Single-residue changes in an antibody Fv designed against a DUF6888 protein

The starting design was an antibody Fv modelled against a DUF6888 domain-containing protein from Cyanophyceae. Its heavy-chain loops lay across the target's strands and reached an adjoining helix, while its light-chain loops met the end of that helix and the nearby loops. Every structure and outcome described here reflects a model's prediction rather than an experimental measurement.

Target sequence: MRLKSVSVVKIKTGMPTTEQLQSLYRVSYQLTYTMLQPIHLICIDNRTKNLYILAGYEEELEFQIKPNGEVI

Starting design: VH: EVQLVESGGGLVQPGGSLRLSCAASGFDFDYNRMHWVRQAPGKGLEWVASISGYTGITSYADSVKGRFTISADTSKNTAYLQMNSLRAEDTAVYYCARSYNISDSGDIGTQLVLPYWGQGTLVTVSS VL: DIQMTQSPSSLSASVGDRVTITCRASQSINGLLAWYQQKPGKAPKLLIYSASNLQSGVPSRFSGSRSGTDFTLTISSLQPEDFATYYCQQNFRAPLTFGQGTKVEIK

The two are predicted to dock like this:
């Protein structure tokens, strides 16, 4: 895992919304069980309050989940 | 509508440098990964590099590592490919492309699939 | 790196023919494969993603299938506009890799 490439993402530990947690489960299930991809980092971006997910063997898969649960 | 326009191609001598630009419109650059893919005359497609508009995480093909640098200016919705120490084998049409984040049905397996391409810009490395 | 071996390199066919192109991955890519069509002087156009899902706006005569690491693109009834070069591409991991292409020509 190459976390030094994530230098522009502000990382803060905060509590996701219920909707974000539900989407996180669905995305994580797809990543790990369906696509067989590793997850490297899950955190909240303090600027946007989106939940950020970094995944993939070369850190090339990225997802954000808005506070309302929308995955982008 | 999504639009990608490459520029900066041209004729350059071996060992020279060029900078390619990819101006993007119709989508939020901050939530997308941009790619450069090249095609030598009469040959197939070769992925060159990618960059995240969100994190700036980059990835490169082995054939270009140390010589090419991909970058992005998210305020201008523009990706760049700085090409240094150019060789004859770098001669190609260079396309910029944008990958999916998520399908309409919520399928995330579409990441790194390339539905959007520019028209390409030709780079010729010749004496 | 994941190598994508495409066959045949070229084929000749008539309008109305059923055409089959195959692509083999050097390792498991778990169905994360796309097919593209490219005409001379044009950028590639996405046809199929995730092995079998038809991209919006692509005619239903195109279909994709998977058996393990073997992937197939089928054109059920070839049309004049389908004469082009076709590429597979794995999206399982970087570096992204393409097959070498299959040129479909008029017989």
């Amino acid at each position: 895992m190459r976390l030094k490439s994530v230098s522009v993402v502000k990382i803060k530990t905060g509590m996701p919304t219920t909707e974000q947690l539900q989407s996180l489960y669905r995305v994580s299930y797809q990543l790990t069980y369906t696509m067989l991809q590793p997850i490297h980092l899950i955190c909240i971006d303090n600027r946007t309050k989106n939940l950020y997910i970094l995944a993939g063997y070369e850190e090339e898969l990225e997802f954000q989940i808005k506070p309302n649960g929308e995955v982008i | 509508e999504v639009q990608l326009v490459e520029s900066g191609g041209g004729l350059v001598q071996p060992g020279g440098s060029l900078r390619l630009s990819c101006a993007a419109s119709g989508f939020d650059f901050d939530y997308n990964r941009m790619h450069w893919v090249r095609q030598a005359p009469g040959k197939g497609l070769e992925w060159v590099a990618s960059i995240s508009g969100y994190t700036g995480i980059t990835s490169y093909a082995d054939s270009v590592k140390g010589r090419f640098t991909i970058s992005a200016d998210t305020s201008k919705n523009t990706a760049y490919l700085q090409m240094n120490s150019l060789r004859a084998e770098d001669t190609a049409v260079y396309y910029c492309a944008r990958s999916y984040n998520i399908s309409d049905s919520g399928d995330i397996g579409t990441q790194l699939v390339l539905p959007y391409w520019g028209q390409g810009t030709l780079v010729t490395v010749s004496s | 790196d994941i190598q994508m071996t495409q066959s045949p390199s070229s084929l000749s066919a008539s309008v109305g023919d059923r055409v089959t192109i195959t692509c083999r991955a050097s390792q498991s890519i778990n169905g994360l494969l796309a097919w593209y069509q490219q005409k001379p002087g044009k950028a590639p156009k996405l046809l199929i993603y995730s092995a079998s899902n038809l991209q919006s706006g692509v005619p239903s005569r195109f279909s994709g299938s998977r058996s393990g690491t073997d992937f197939t693109l089928t054109i059920s009834s070839l049309q004049p506009e389908d004469f082009a070069t076709y590429y597979c591409q794995q999206n399982f991991r970087a570096p992204l890799t393409f097959g070498q292409g299959t040129k479909v020509e008029i017989k």

Residues are numbered sequentially along each chain, not by an antibody convention. The interface centered on an acidic stretch of the target, E58 to E62. Heavy-chain R33, S52 and T55 converged on target E62, and light-chain R93 paired with target E58. Beside this polar region, heavy-chain I108 rested on a largely hydrophobic patch around target L31, M35 and F63. Each mutant was made from, and compared with, the best design so far, called the incumbent.

1. The first mutant changed Y to E at heavy-chain position 31, in CDR-H1, where the tyrosine had rested against target Q64 and I72. The change was computed to be neutral, and the starting design remained the incumbent. The glutamate found no lasting partner, which suggested that the ring's contacts had contributed little.

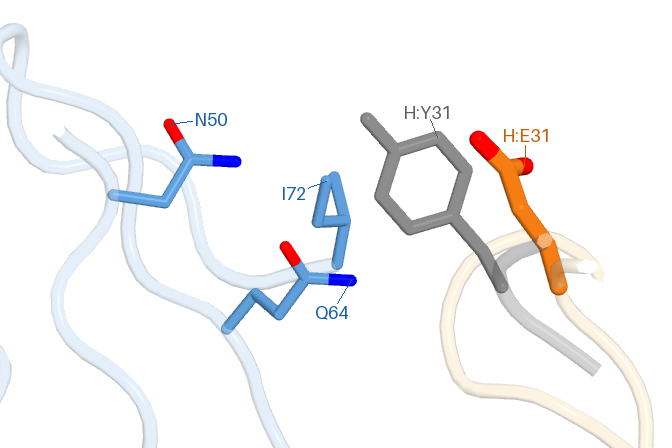
Y to E at heavy-chain position 31, with the old side chain in gray, the new one in orange, and target N50, Q64 and I72 in blue. Here and below, any dashes link polar atoms that lie close in one sampled model; the description keeps to bonds found in a majority of the models.

2. In CDR-H2, Y was changed to D at heavy-chain position 54. The tyrosine had lain against target V9, Y52 and Q64 and hydrogen-bonded to target D45. This mutant was computed to be unfavorable and was set aside. Aspartate made only a hydrogen bond to target Q64. The likely costs were the lost aromatic packing and a negative charge brought near target D45.

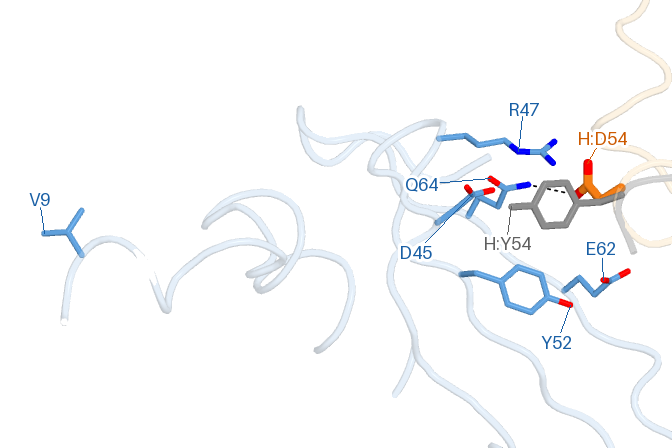
Y to D at heavy-chain position 54, with target V9, D45, R47, Y52, E62 and Q64.

3. A change of D to N at heavy-chain position 107 removed the charge from a CDR-H3 residue that had only grazed target Q30. It was computed to make no appreciable difference and was not kept. Asparagine held no stable contact, although heavy-chain I102 now reached target F63. The charge at this peripheral position seemed unimportant.

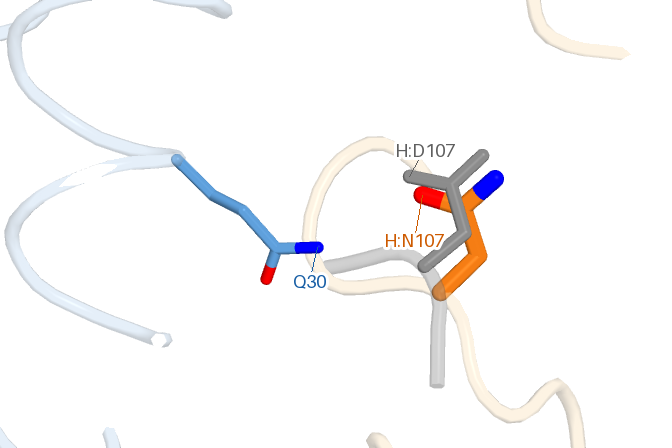
D to N at heavy-chain position 107, with target Q30.

4. R was changed to Y at light-chain position 93, in CDR-L3, where the arginine had lain along target Y57 and formed a salt bridge with target E58. The result was computed to be unfavorable, so arginine stayed. Tyrosine merely brushed target E60, while light-chain N30 lost its packing with target L36 and light-chain F92 with target Y57. Removing the charge pair may have loosened this whole edge of the interface.

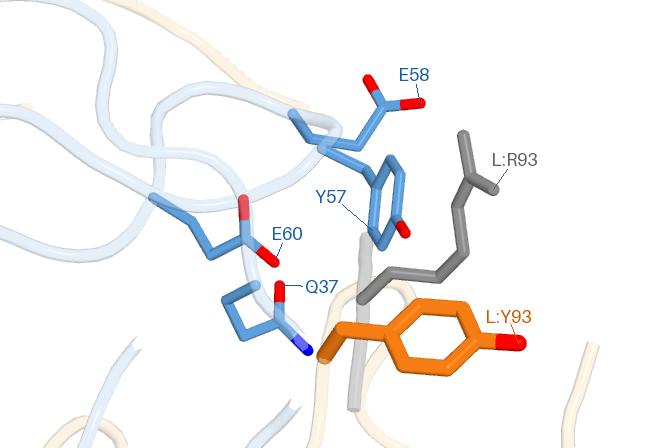
R to Y at light-chain position 93, with target Q37, Y57, E58 and E60.

5. The same arginine, partner to target Y57 and E58, was replaced in a change of R to L at light-chain position 93. Computed to be unfavorable, this mutant was discarded. Leucine preserved contact with target Y57, and heavy-chain R33 gained a hydrogen bond to the backbone of target E59. As with tyrosine, however, the salt bridge and the packing by light-chain N30 and F92 disappeared. Together these mutants implied that hydrophobic contact could not replace the positive charge.

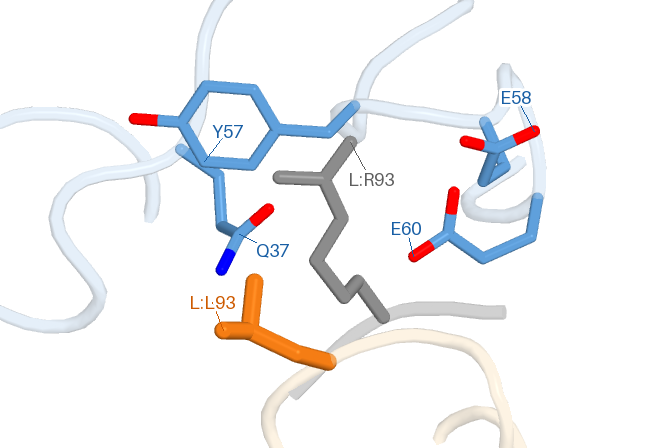
R to L at light-chain position 93, with target Q37, Y57, E58 and E60.

6. In CDR-H3, I was changed to V at heavy-chain position 108, shortening a side chain that had nestled among target Q30, L31, M35 and F63. The computed effect was neutral, and the incumbent stood. Valine exchanged target L31 for V27 and retained the other contacts, so the patch appeared to accept a smaller aliphatic group.

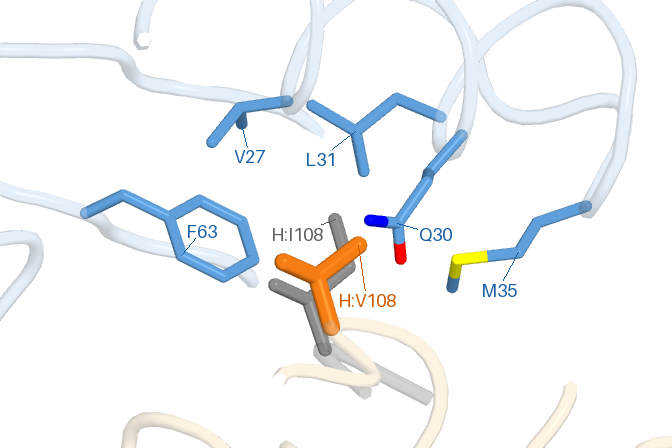
I to V at heavy-chain position 108, with target V27, Q30, L31, M35 and F63.

7. A change of I to H at heavy-chain position 108 substituted an imidazole for the side chain lying on target Q30, L31, M35 and F63. It was computed to be unfavorable and was dropped. The mutant could not be placed reliably on the target, so its contacts were unknown. A polar ring plausibly suited this hydrophobic surface less well than isoleucine or valine.

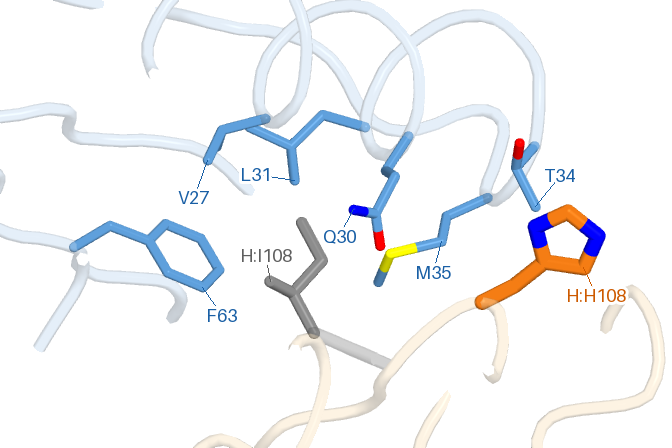
I to H at heavy-chain position 108, laid onto the incumbent's pose, with target V27, Q30, L31, T34, M35 and F63.

8. Q was changed to H at heavy-chain position 111, in CDR-H3. The glutamine had contacted target L61 and F63 and hydrogen-bonded to the backbone of target E62. The mutant was computed to be on a par with the incumbent, which was retained. Histidine reproduced all these interactions, probably because it offered a hydrogen-bonding nitrogen at a similar reach.

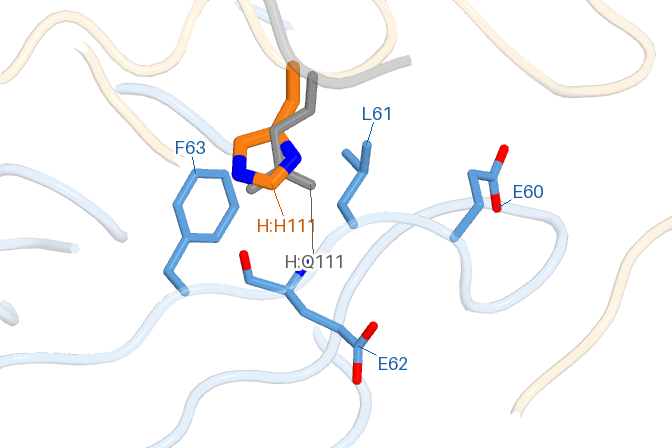
Q to H at heavy-chain position 111, with target E60, L61, E62 and F63.

9. This mutant changed G to D at heavy-chain position 106, a CDR-H3 site in marginal contact with target R26 and Q30. The change was computed to be unfavorable, and glycine was kept. Aspartate formed no persistent contact, while heavy-chain I102 reached target F63, as it had in neutral mutant 3. The contacts did not explain the result, though the loop may have needed glycine's backbone freedom.

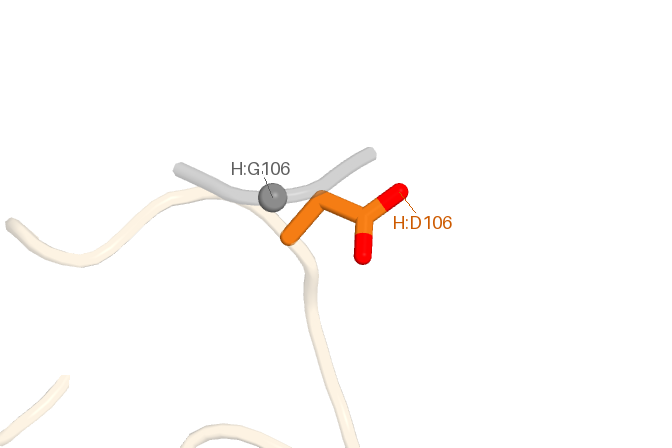
G to D at heavy-chain position 106, with no target residue near enough to be drawn.

10. In CDR-H2, S was changed to H at heavy-chain position 52, whose hydroxyl had hydrogen-bonded to target E62. The computed outcome was unfavorable, leaving the incumbent in place. No dependable arrangement of the complex emerged. One possible reason was that histidine was too bulky for the polar cluster surrounding target E62.

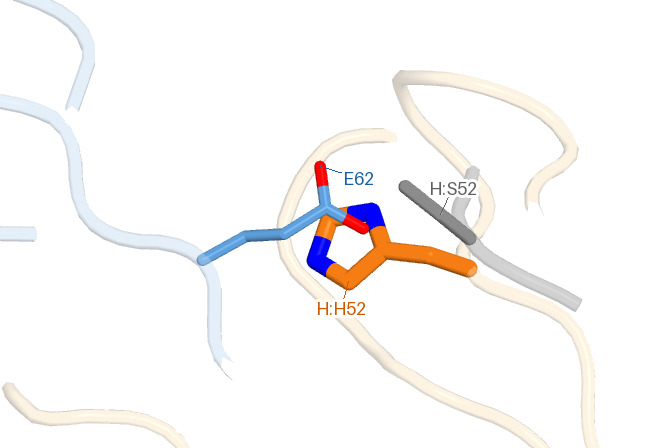
S to H at heavy-chain position 52, with target E62.

11. L was changed to P at light-chain position 32, in CDR-L1, where the leucine had only skimmed target M35 and Q37. This was computed to be neutral and was not carried forward. Proline had no consistent contact, and light-chain N30 lost its packing with target L36. Those contacts apparently counted for little in this design.

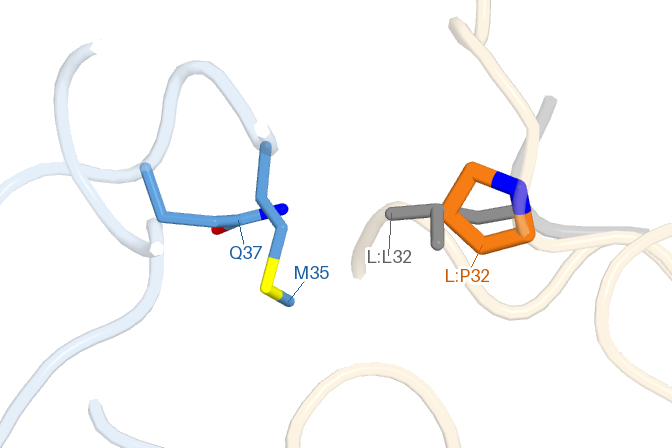
L to P at light-chain position 32, with target M35 and Q37.

12. A change of L to P at heavy-chain position 112 altered a CDR-H3 residue that had leaned on target E60 and L61. The mutant was computed to be about level with the incumbent and did not replace it. Proline scarcely reached target L61, and heavy-chain T55 lost its hydrogen bond to target E62. Gains elsewhere may have compensated, since heavy-chain R33 hydrogen-bonded to the backbone of target E59 and heavy-chain N101 met target I72.

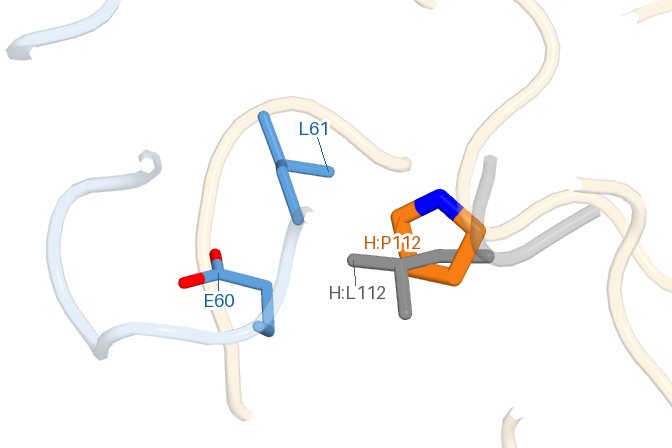
L to P at heavy-chain position 112, with target E60 and L61.

13. I was changed to R at heavy-chain position 57, in CDR-H2, where the isoleucine had contacted target S5, V6 and L54. The change was computed to be favorable, and this mutant became the incumbent. Arginine gave up target S5 and V6 but stayed against L54 and formed a salt bridge with target E59. Its long aliphatic stem probably preserved useful packing while its charged tip engaged a previously unpaired glutamate.

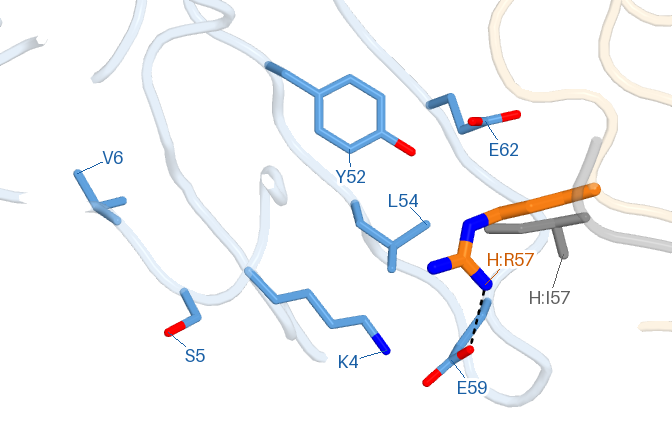
I to R at heavy-chain position 57, with target residues including S5, V6, L54 and E59.

14. On this background, I was changed to P at heavy-chain position 108, where the isoleucine now touched target V27, Q30, L31, M35 and F63. The computed effect was negligible, so isoleucine was retained. Proline kept contact with target Q30, M35 and F63, as valine had. Taken with the histidine result, this suggested that a compact nonpolar residue mattered more than its exact shape.

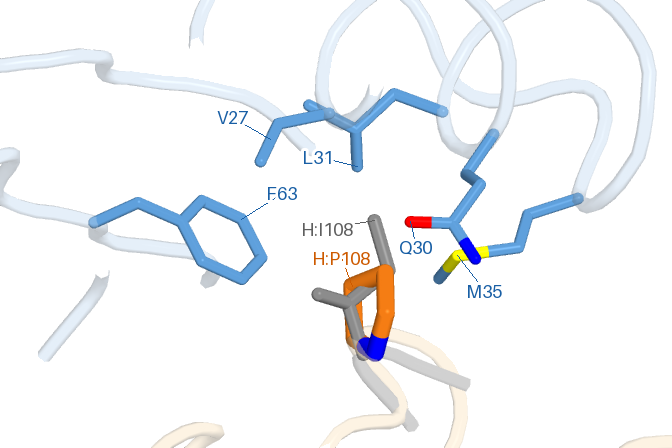
I to P at heavy-chain position 108, with target V27, Q30, L31, M35 and F63.

15. In CDR-H3, I was changed to T at heavy-chain position 102, which had rested on V71 and I72 at the end of the target chain. Computed to be favorable, the change joined heavy-chain R57 in a new incumbent. Threonine touched the same residues. Light-chain A94 gained packing with target E60, whereas heavy-chain Q111 lost target L61 and light-chain L32 lost target M35. These shifts gave no clear explanation, although a smaller, more polar residue may have better suited the edge of the site.

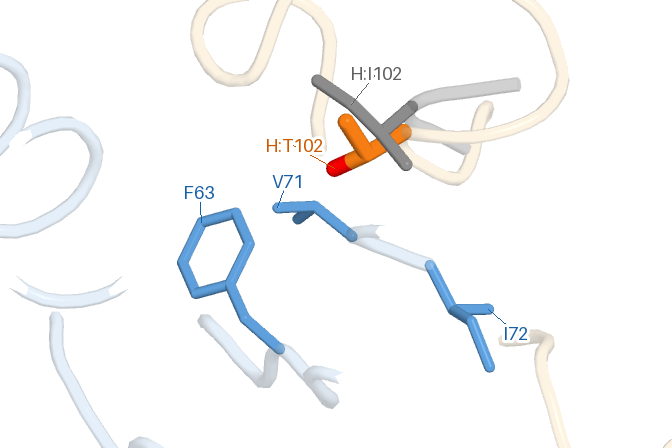
I to T at heavy-chain position 102, with target F63, V71 and I72.

16. N was changed to V at light-chain position 30, in CDR-L1. The asparagine had hydrogen-bonded to the backbone of target T34 and touched target L36. This mutant was computed to be favorable and took over as the incumbent. Valine gave up the hydrogen bond but lay against target M35 and L36, and light-chain L32 regained target M35. Covering these hydrophobic side chains was probably worth more than the polar interaction.

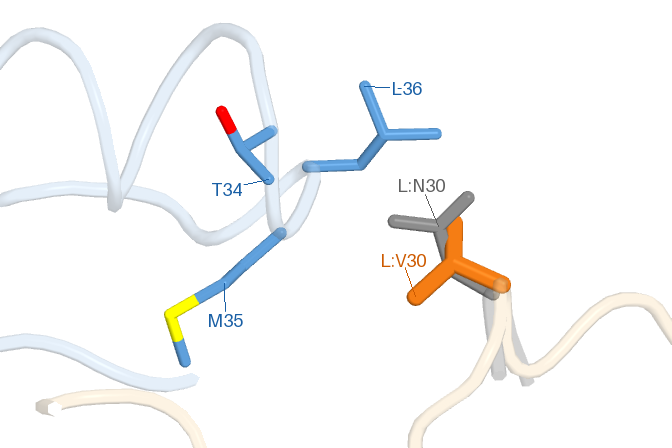
N to V at light-chain position 30, with target T34, M35 and L36.

17. A change of G to S at heavy-chain position 109 added a small side chain where CDR-H3 had made glancing contact with target M35. It was computed to be neutral and was not adopted. Serine settled against target M35 while light-chain V30 lost its contact with that residue, so the gain and loss may have cancelled.

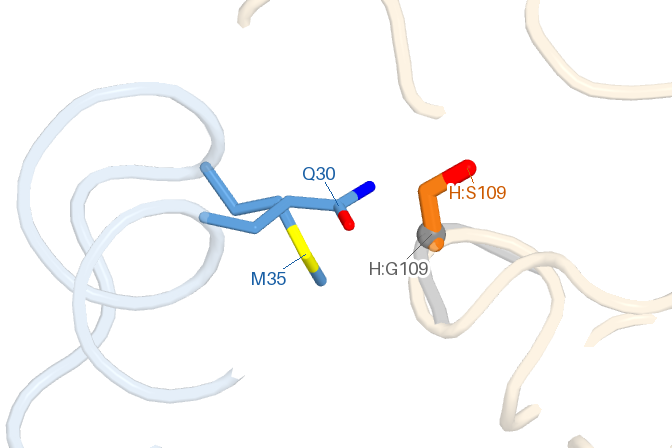
G to S at heavy-chain position 109, with target Q30 and M35.

The best design overall was mutant 16, which combined I to R at heavy-chain position 57, I to T at heavy-chain position 102 and N to V at light-chain position 30. It was computed to be far more favorable than the starting design, and its interface was predicted with confidence.

Final design: VH: EVQLVESGGGLVQPGGSLRLSCAASGFDFDYNRMHWVRQAPGKGLEWVASISGYTGRTSYADSVKGRFTISADTSKNTAYLQMNSLRAEDTAVYYCARSYNTSDSGDIGTQLVLPYWGQGTLVTVSS VL: DIQMTQSPSSLSASVGDRVTITCRASQSIVGLLAWYQQKPGKAPKLLIYSASNLQSGVPSRFSGSRSGTDFTLTISSLQPEDFATYYCQQNFRAPLTFGQGTKVEIK

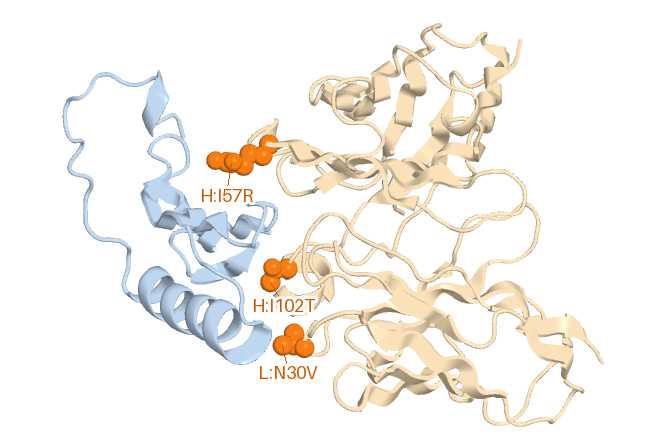
The whole final complex, with the target in pale blue, the binder in pale orange and the side chains that differ from the start as orange spheres.

Taken together, the predictions favored a binder that met the target's acidic stretch with arginines: light-chain R93 for target E58, heavy-chain R57 for target E59 and heavy-chain R33 for target E62. The small hydroxyl side chains of heavy-chain S52 and T55 completed the cluster around target E62, and either glutamine or histidine at heavy-chain position 111 could hydrogen-bond to its backbone. Nearby, the predictions favored keeping tyrosine at heavy-chain position 54, against target D45, Y52 and Q64.

On the hydrophobic surface around target M35, L36 and F63, they favored compact nonpolar residues, namely valine at light-chain position 30 and isoleucine, valine or proline at heavy-chain position 108. Threonine was preferred to isoleucine at heavy-chain position 102, for uncertain reasons. Heavy-chain positions 31, 107, 109 and 112 and light-chain position 32 each tolerated the change tried, without gain. The predictions argued against uncharged replacements for light-chain R93, histidine at heavy-chain position 52 or 108, and aspartate in place of heavy-chain Y54 or G106.